# Substitutions in a minibinder against a metallo-beta-lactamase domain-containing protein

The target was a metallo-beta-lactamase domain-containing protein from unclassified Candidatus Rokubacteria.

Target sequence: MVDPQQDIAPYLEAAAQASLRITHIVETHAQGDHRSGARLLTSVTRAPVFFHESAEVGFPHADLADEEEHELGNVRLTALHTPGHTPEGLSLLVADRRRATEPWSVLTGDTLMPGRVGAPEVEEAGAAAALAERLYDSLHGTLLKLPDSVEIYPAHVSGSATSPGLVAPMGSTIGRERRENPALQYRSRAEFVRFVLADLPPAPPEFARTRRWNLGLE

Starting binder: MRLEIVAILIGVRDHADGGRNRIVMIEIITDLDDPDVTIVAVGVRDVRSRRWRRRVRRRRRRR

Predicted complex (target, then binder):
Amino acid sequence: MVDPQQDIAPYLEAAAQASLRITHIVETHAQGDHRSGARLLTSVTRAPVFFHESAEVGFPHADLADEEEHELGNVRLTALHTPGHTPEGLSLLVADRRRATEPWSVLTGDTLMPGRVGAPEVEEAGAAAALAERLYDSLHGTLLKLPDSVEIYPAHVSGSATSPGLVAPMGSTIGRERRENPALQYRSRAEFVRFVLADLPPAPPEFARTRRWNLGLE
Amino acid sequence: MRLEIVAILIGVRDHADGGRNRIVMIEIITDLDDPDVTIVAVGVRDVRSRRWRRRVRRRRRRR
Repeated sequence: MVDPQQDIAPYLEAAAQASLRITHIVETHAQGDHRSGARLLTSVTRAPVFFHESAEVGFPHADLADEEEHELGNVRLTALHTPGHTPEGLSLLVADRRRATEPWSVLTGDTLMPGRVGAPEVEEAGAAAALAERLYDSLHGTLLKLPDSVEIYPAHVSGSATSPGLVAPMGSTIGRERRENPALQYRSRAEFVRFVLADLPPAPPEFARTRRWNLGLE
Repeated sequence: MRLEIVAILIGVRDHADGGRNRIVMIEIITDLDDPDVTIVAVGVRDVRSRRWRRRVRRRRRRR
């Protein structure tokens, strides 16, 4: 289970309908716009909650290092440290463990989304530039190094040109985003950082409190 | 026939629809007796609906 939202009942129902157990819970980052269901879900399933090791988490959890691998049967999950939207941001690479050079998909959280990127979410505006530089490196140095065929599954979608709501695209690909994502067309870090900072959206209401709650720091 | 199923559930927010919650489910199905073949099914639903929109792809290991 990746990025569970506060109402966990649908996740438990989906697993039961498939005759599967939830054995792992992963937070791609500490979300600032809504409350996570991870603490409730771990209490019900006993599955450990994973964060990137740089996260400061105030409840029992497990750490993921950059490039750390976990095998679930024939599936290999690889944690990728992809900071920028948040300093603890991670992505999950999903592959056949026998063919790890040809991954099926990447779960990108809020780092890379169809048609957009996750702007730095900061309490203090002075920290945004450093995170924007890290975001550039995560995008160009990590995610865009993946094969064009790799499918992308984000934590957020914003209404696409194709359709909003339930009919929005189920995913994009690295190749599609490389060609079509407006935020990925900047060839220098400096131009990218200026682009990101020029249109930096305001932090969500209660952003700092919501992140602290999701980290168990109250 | 022996099957191995790994599923990844993803909680997704859709900002275009007022921040409505969605579930993405990636099912990875391996025939342990024919491990060169993997079925990848991707389903999406609104959390208020029990109805999945599904796409199924069969992948064979390349030579």

All structures and binding outcomes were computed rather than measured.

## Trial 1: Ile23 to Ser, Met25 to Arg, Arg61 to Tyr

With these substitutions, the target was predicted to find the binder a looser partner than the parent sequence, the best design so far. Binder Ile23 had rested against target Pro10 and Tyr11, which the smaller serine hardly reached, a plausible cost. Arg25 found no lasting partner, while Tyr61 lay against the target's Arg99 without the former charge repulsion.

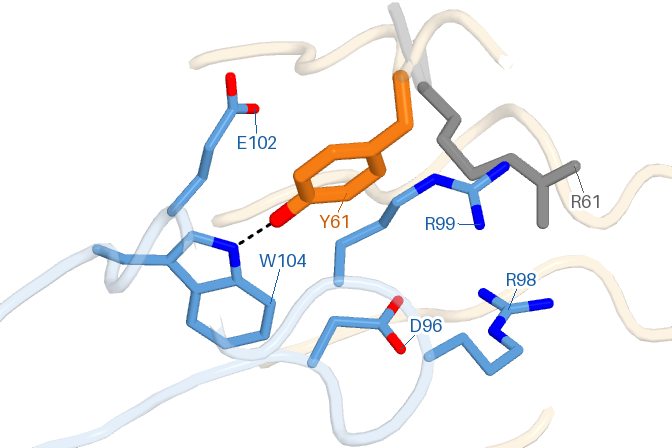
Arg61 to Tyr near target Arg98 and Arg99, with the old side chain gray, the new one orange and target residues blue. Only one of the repeated predictions is pictured each time, with dashes for its possible hydrogen bonds; some don't hold up in repeat predictions, and the text doesn't count them.

## Trial 2: His15 to Tyr, Arg59 to Lys

Following these substitutions, the binder was expected to bind about as tightly as the parent sequence. Tyr15 kept the loop's backbone pairing with target Val157 and added hydrogen bonds to target Asp33 and His156, without evident benefit. Lys59, like arginine, lay against the target's Trp104.

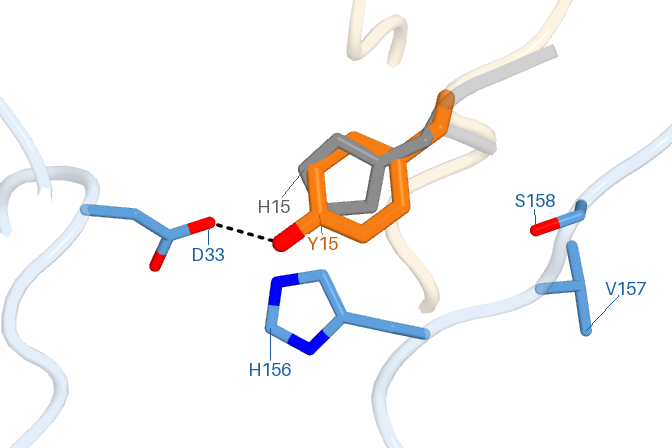
His15 to Tyr with target Asp33, His156 and Val157.

## Trial 3: Asp14 to Ile, Asn21 to Met, Ile23 to Lys

The model suggested that these substitutions left affinity far lower than before. Ile14 still touched target Val157, but Met21 forfeited asparagine's hydrogen bond to target Gln5. Lys23 brought a charge against the target's Pro10 and Tyr11, a surface probably better suited to isoleucine.

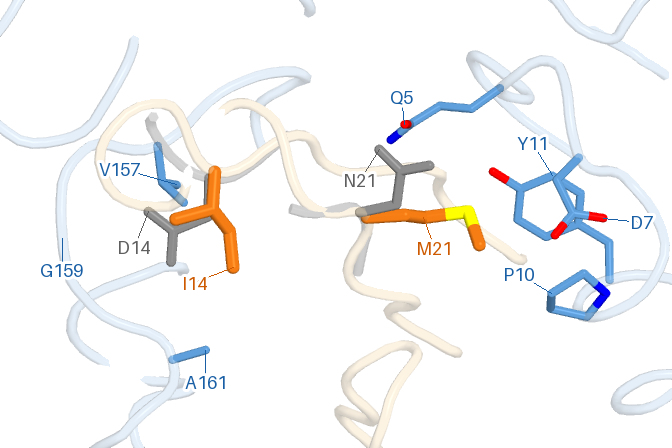
Asp14 to Ile and Asn21 to Met with target Gln5, Pro10, Tyr11 and Val157.

## Trial 4: Glu4 to Arg, Arg61 to Asn

This variant was predicted to be affinity-neutral. Arg4, in the first strand, lost glutamate's hydrogen bond to the target's Asn74 backbone. Asn61 exchanged repulsion from target Arg98 and Arg99 for a hydrogen bond to target Asp96, so loss and gain may have cancelled.

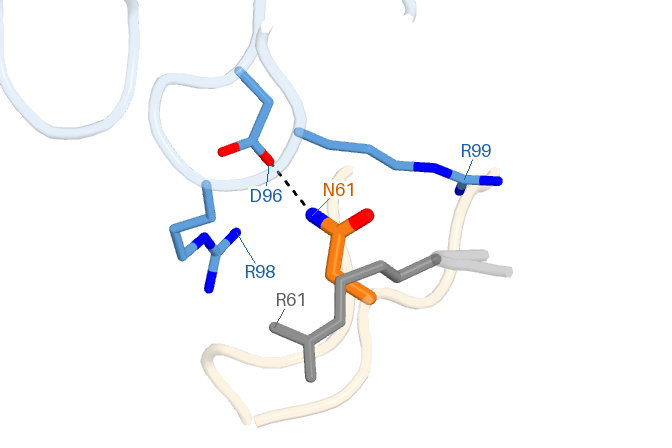
Arg61 to Asn with target Asp96, Arg98 and Arg99.

## Trial 5: Ile5 to Leu, Arg60 to Lys, Arg61 to Met

With these substitutions, the target was expected to find an essentially unchanged partner. Leu5 preserved the hydrophobic contact with target Leu20, and Lys60 reached target Trp104. Met61 removed a repulsive charge but only grazed the target's Arg99.

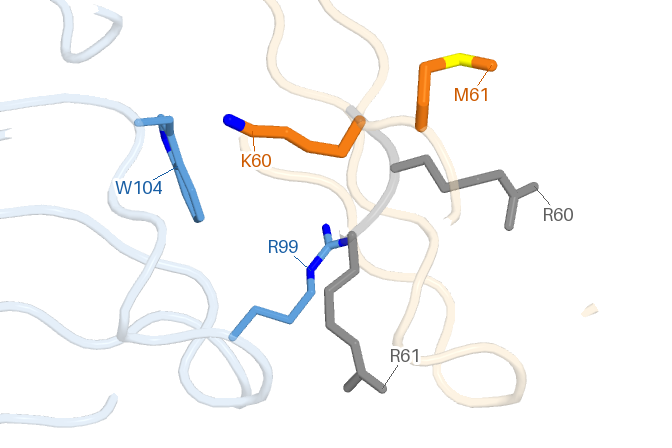
Arg61 to Met and Arg60 to Lys near target Arg99 and Trp104, with the old binder laid onto the new pose.

## Trial 6: Ala7 to Leu, Arg53 to Glu, Arg55 to Ser

Following these substitutions, predicted binding was about as tight as before. The fourth strand lost Arg53's contact with target Val167 and Arg55's salt bridge to target Glu151. The larger Leu7 settled against target Leu20, perhaps compensating.

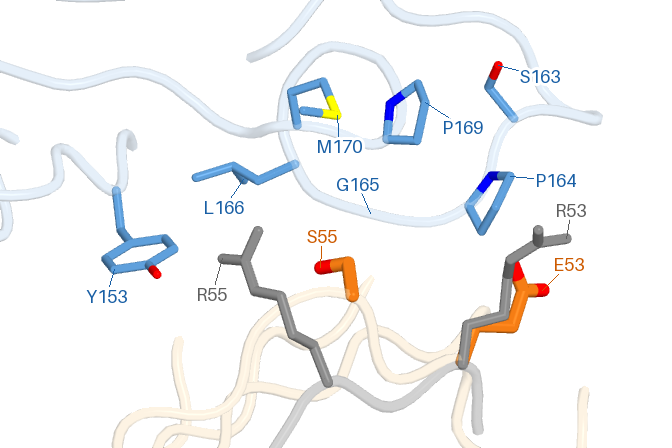
Arg55 to Ser and Arg53 to Glu near target Tyr153, Gly165 and Leu166.

## Trial 7: Gly11 to Asn, Asn21 to His, Arg22 to Leu

The model suggested that these substitutions left affinity higher than before, and the variant became the parent sequence. Asn11 retained glycine's backbone pairing with target Val2, added a hydrogen bond to the target's Asp3 backbone and met target Pro4 and Gln5. His21 gave up the hydrogen bond to target Gln5 but lay against both that residue and His34.

Leu22 abandoned arginine's contacts with target Gly165 and Leu166, although that hydrogen bond to Gly165 had also vanished in every earlier variant. A closer fit to the target's N-terminal segment may explain the gain, but no substitution was tested alone.

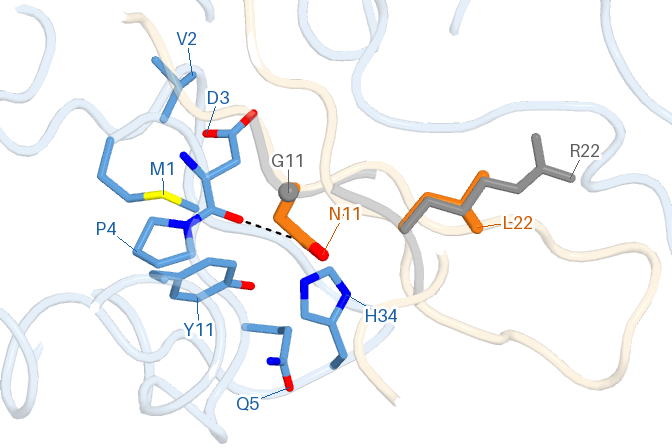
Gly11 to Asn and Arg22 to Leu with target Val2, Asp3, Pro4 and Gln5.

## Trial 8: Ala16 to Ser, Thr38 to Val, Val42 to Thr

This variant was affinity-neutral in the prediction. The new hydroxyls of Ser16 and Thr42 bonded to the target's Gly159 backbone and Tyr153, respectively. Val38 kept contact with target Trp104 but lost threonine's hydrogen bonds to target Asp96 and Arg98, possibly offsetting them.

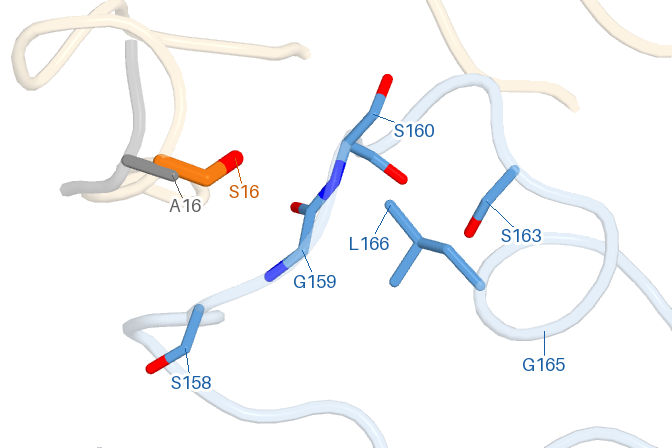
Ala16 to Ser with target Ser158 and Gly159.

## Trial 9: Arg13 to His, Arg59 to Met

The target was predicted to find this binder much the same partner. His13 replaced the salt bridge to target Asp33 with a hydrogen bond and kept the backbone pairing with target Ala155 and Val157, suggesting that the charge was dispensable. Met59, like the arginine it replaced, only brushed the target.

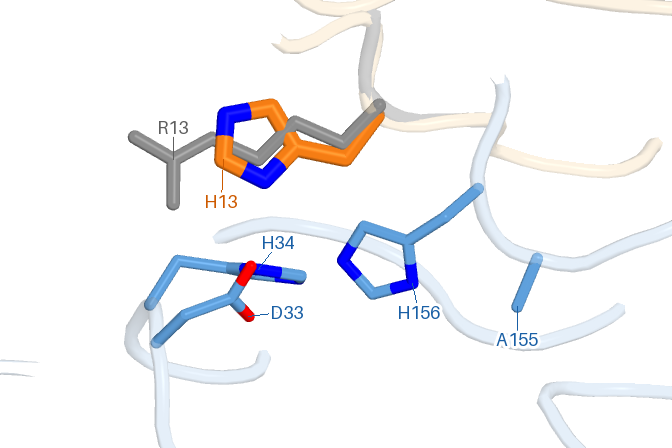
Arg13 to His with target Asp33, Ala155 and His156.

## Trial 10: Val47 to Ala, Arg59 to Tyr

Following these substitutions, the binder was expected to bind more tightly, and both were carried into the parent sequence. Ala47 largely withdrew from target Pro10, whereas Tyr59 lay against target Trp104, which Arg59 no longer reached in the preceding parent. Aromatic contact is a plausible explanation, since variants with lysine or methionine there had gained nothing, but a contribution from Ala47 could not be excluded.

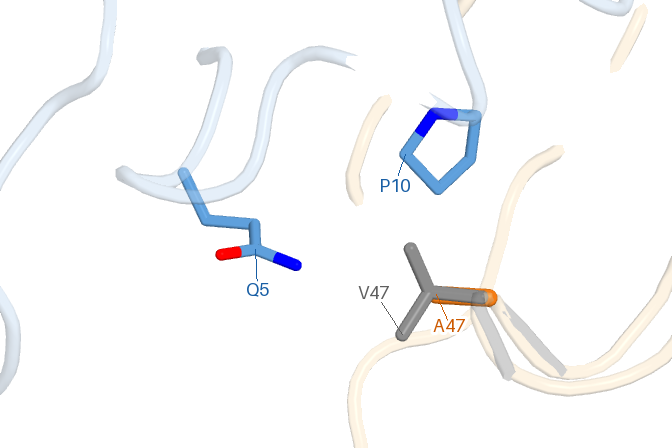
Val47 to Ala with target Gln5 and Pro10.

## Trial 11: Thr30 to Val, Val42 to Thr, Asp46 to Pro

The model suggested that these substitutions left affinity about where it was. Thr42 again bonded to target Tyr153 without a net gain. Binder position 30 stayed at the fringe of target Asn74, and position 46 made no stable contact before or after.

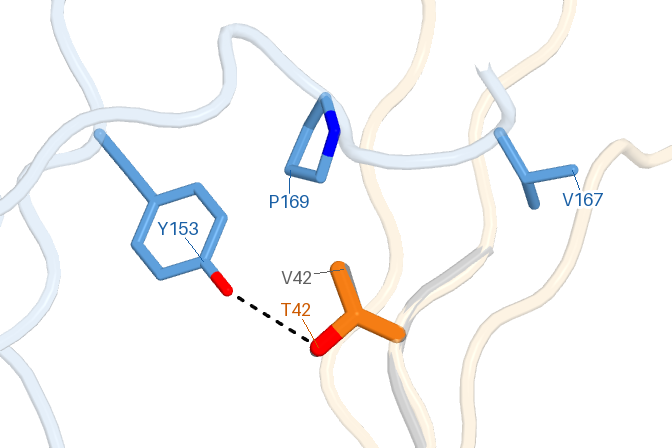
Val42 to Thr with target Tyr153 and Val167.

## Trial 12: Val12 to Lys, Val44 to Lys

This variant was predicted to be strongly affinity-reducing. Val12 had fitted against target His156 and Val157; the longer lysine shifted toward target Pro154 and Ala155, and neighbouring binder Arg13 lost its hydrogen bond to the target's Asp33 backbone. Lys44 traded contact with target Val167 for a hydrogen bond to the target's Met170 backbone. Placing charges in these largely nonpolar surroundings was probably costly.

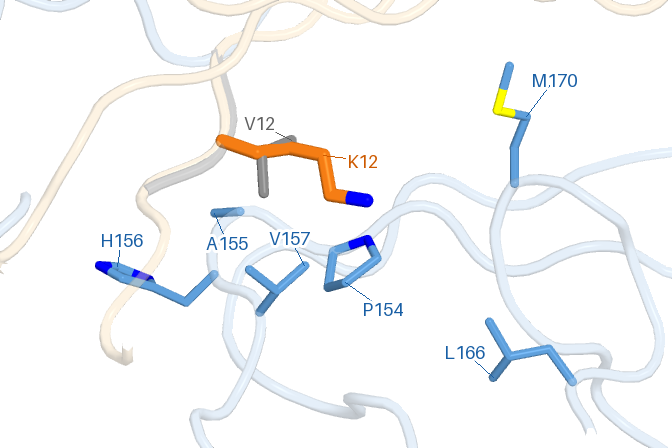
Val12 to Lys with target Pro154, Ala155, His156 and Val157.

## Trial 13: Ile5 to Trp, Val12 to Leu, Arg61 to Asp

With these substitutions, the target was expected to find a looser partner. Trp5 still met target Leu20, Leu12 extended its contacts to target Pro154 and Ala155, and Asp61 removed repulsion from target Arg98. These contacts did not explain the decline, although both larger replacements for Val12 occurred in poorer variants, hinting at limited room.

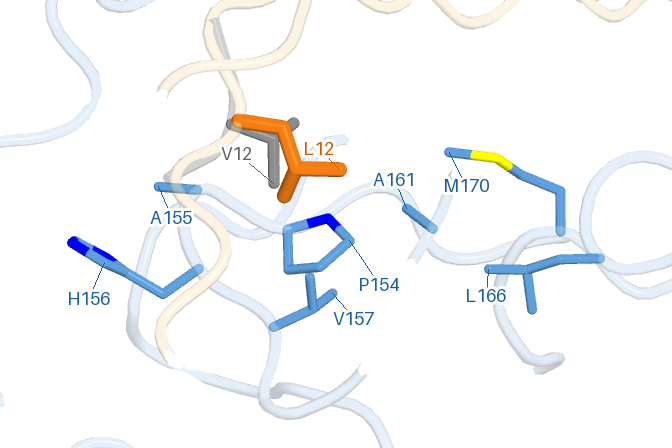
Val12 to Leu with target Pro154, Ala155, His156 and Val157.

## Trial 14: Thr38 to Lys, Val42 to Met, Arg57 to Tyr

Following these substitutions, the binder was predicted to bind less tightly. Lys38 left target Trp104 for a salt bridge with target Asp96, Met42 scarcely touched target Tyr153, and Tyr57 lost arginine's salt bridge to target Glu151. The new ion pair apparently did not repay these losses.

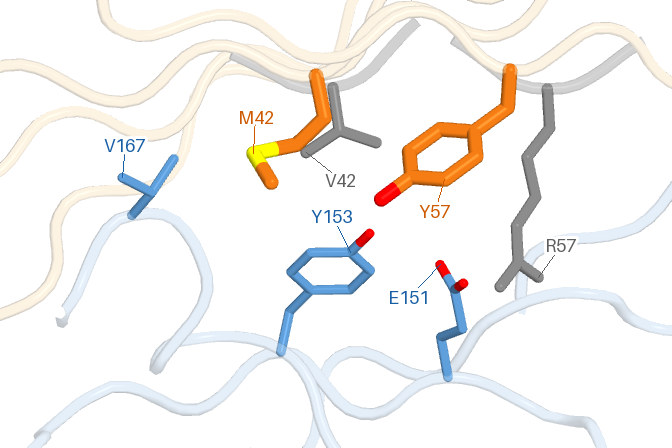
Val42 to Met and Arg57 to Tyr with target Glu151, Tyr153 and Val167.

## Trial 15: His15 to Glu, Ala16 to Ser

The model suggested that these substitutions left affinity essentially unchanged. Glu15 gained a salt bridge to target Arg116 and preserved the backbone pairing with target Val157, while Ser16 loosened the contact with target Gly159. As with tyrosine at position 15, extra polar bonding brought no evident advantage.

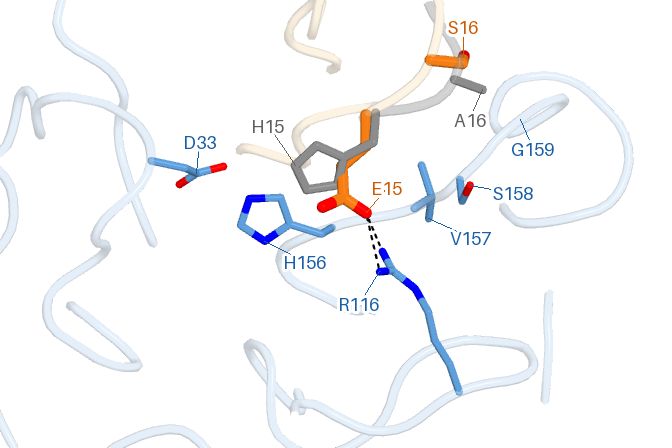
His15 to Glu and Ala16 to Ser with target Arg116, Val157 and Gly159.

## The resulting design and the target's preferences

The best design came from trial 10 and combined Gly11 to Asn, Asn21 to His, Arg22 to Leu, Val47 to Ala and Arg59 to Tyr. It was predicted to bind more tightly than the starting binder, with a confidently modelled interface.

Final binder: MRLEIVAILINVRDHADGGRHLIVMIEIITDLDDPDVTIVAVGVRDARSRRWRRRVRRYRRRR

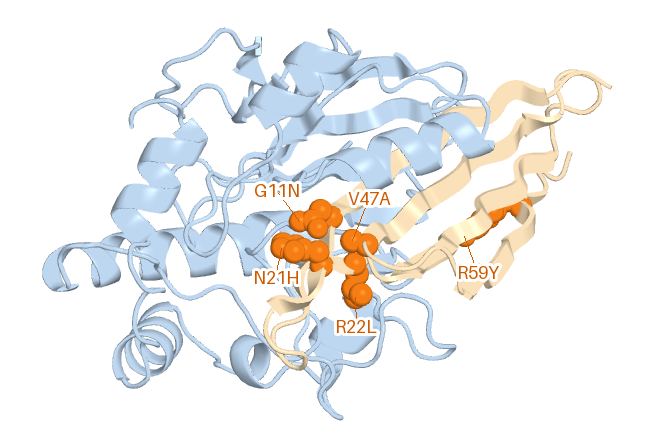
The final complex, with the target pale blue, the binder pale orange and side chains that differ from the start as orange spheres.

The predictions favored a first strand and adjoining loop that paired by backbone with target Val2, Ala155 and Val157, through binder positions 9, 11, 13 and 15. Hydrophobic binder residues at 6, 8, 10, 24, 26 and 28, which were never varied, covered target Leu72, Val75, Val94, Trp104, Leu107 and Tyr153.

Among the binder positions tested, the predictions favored a compact valine at 12, isoleucine at 23 against target Pro10 and Tyr11, and valine or threonine at 42 beside target Tyr153. They also favored Asn11 and His21 near the target's N-terminus and Tyr59 against its Trp104, each as part of a group of substitutions. Arg57 appeared worth retaining opposite target Glu151.

They argued against lysine at binder positions 12, 23, 38 and 44, serine at 23, and longer side chains at 12 and 42, although none was tested alone. Adding polar bonds at 15 or 16, or removing the positive charge at 61, gave no predicted gain in the combinations tried.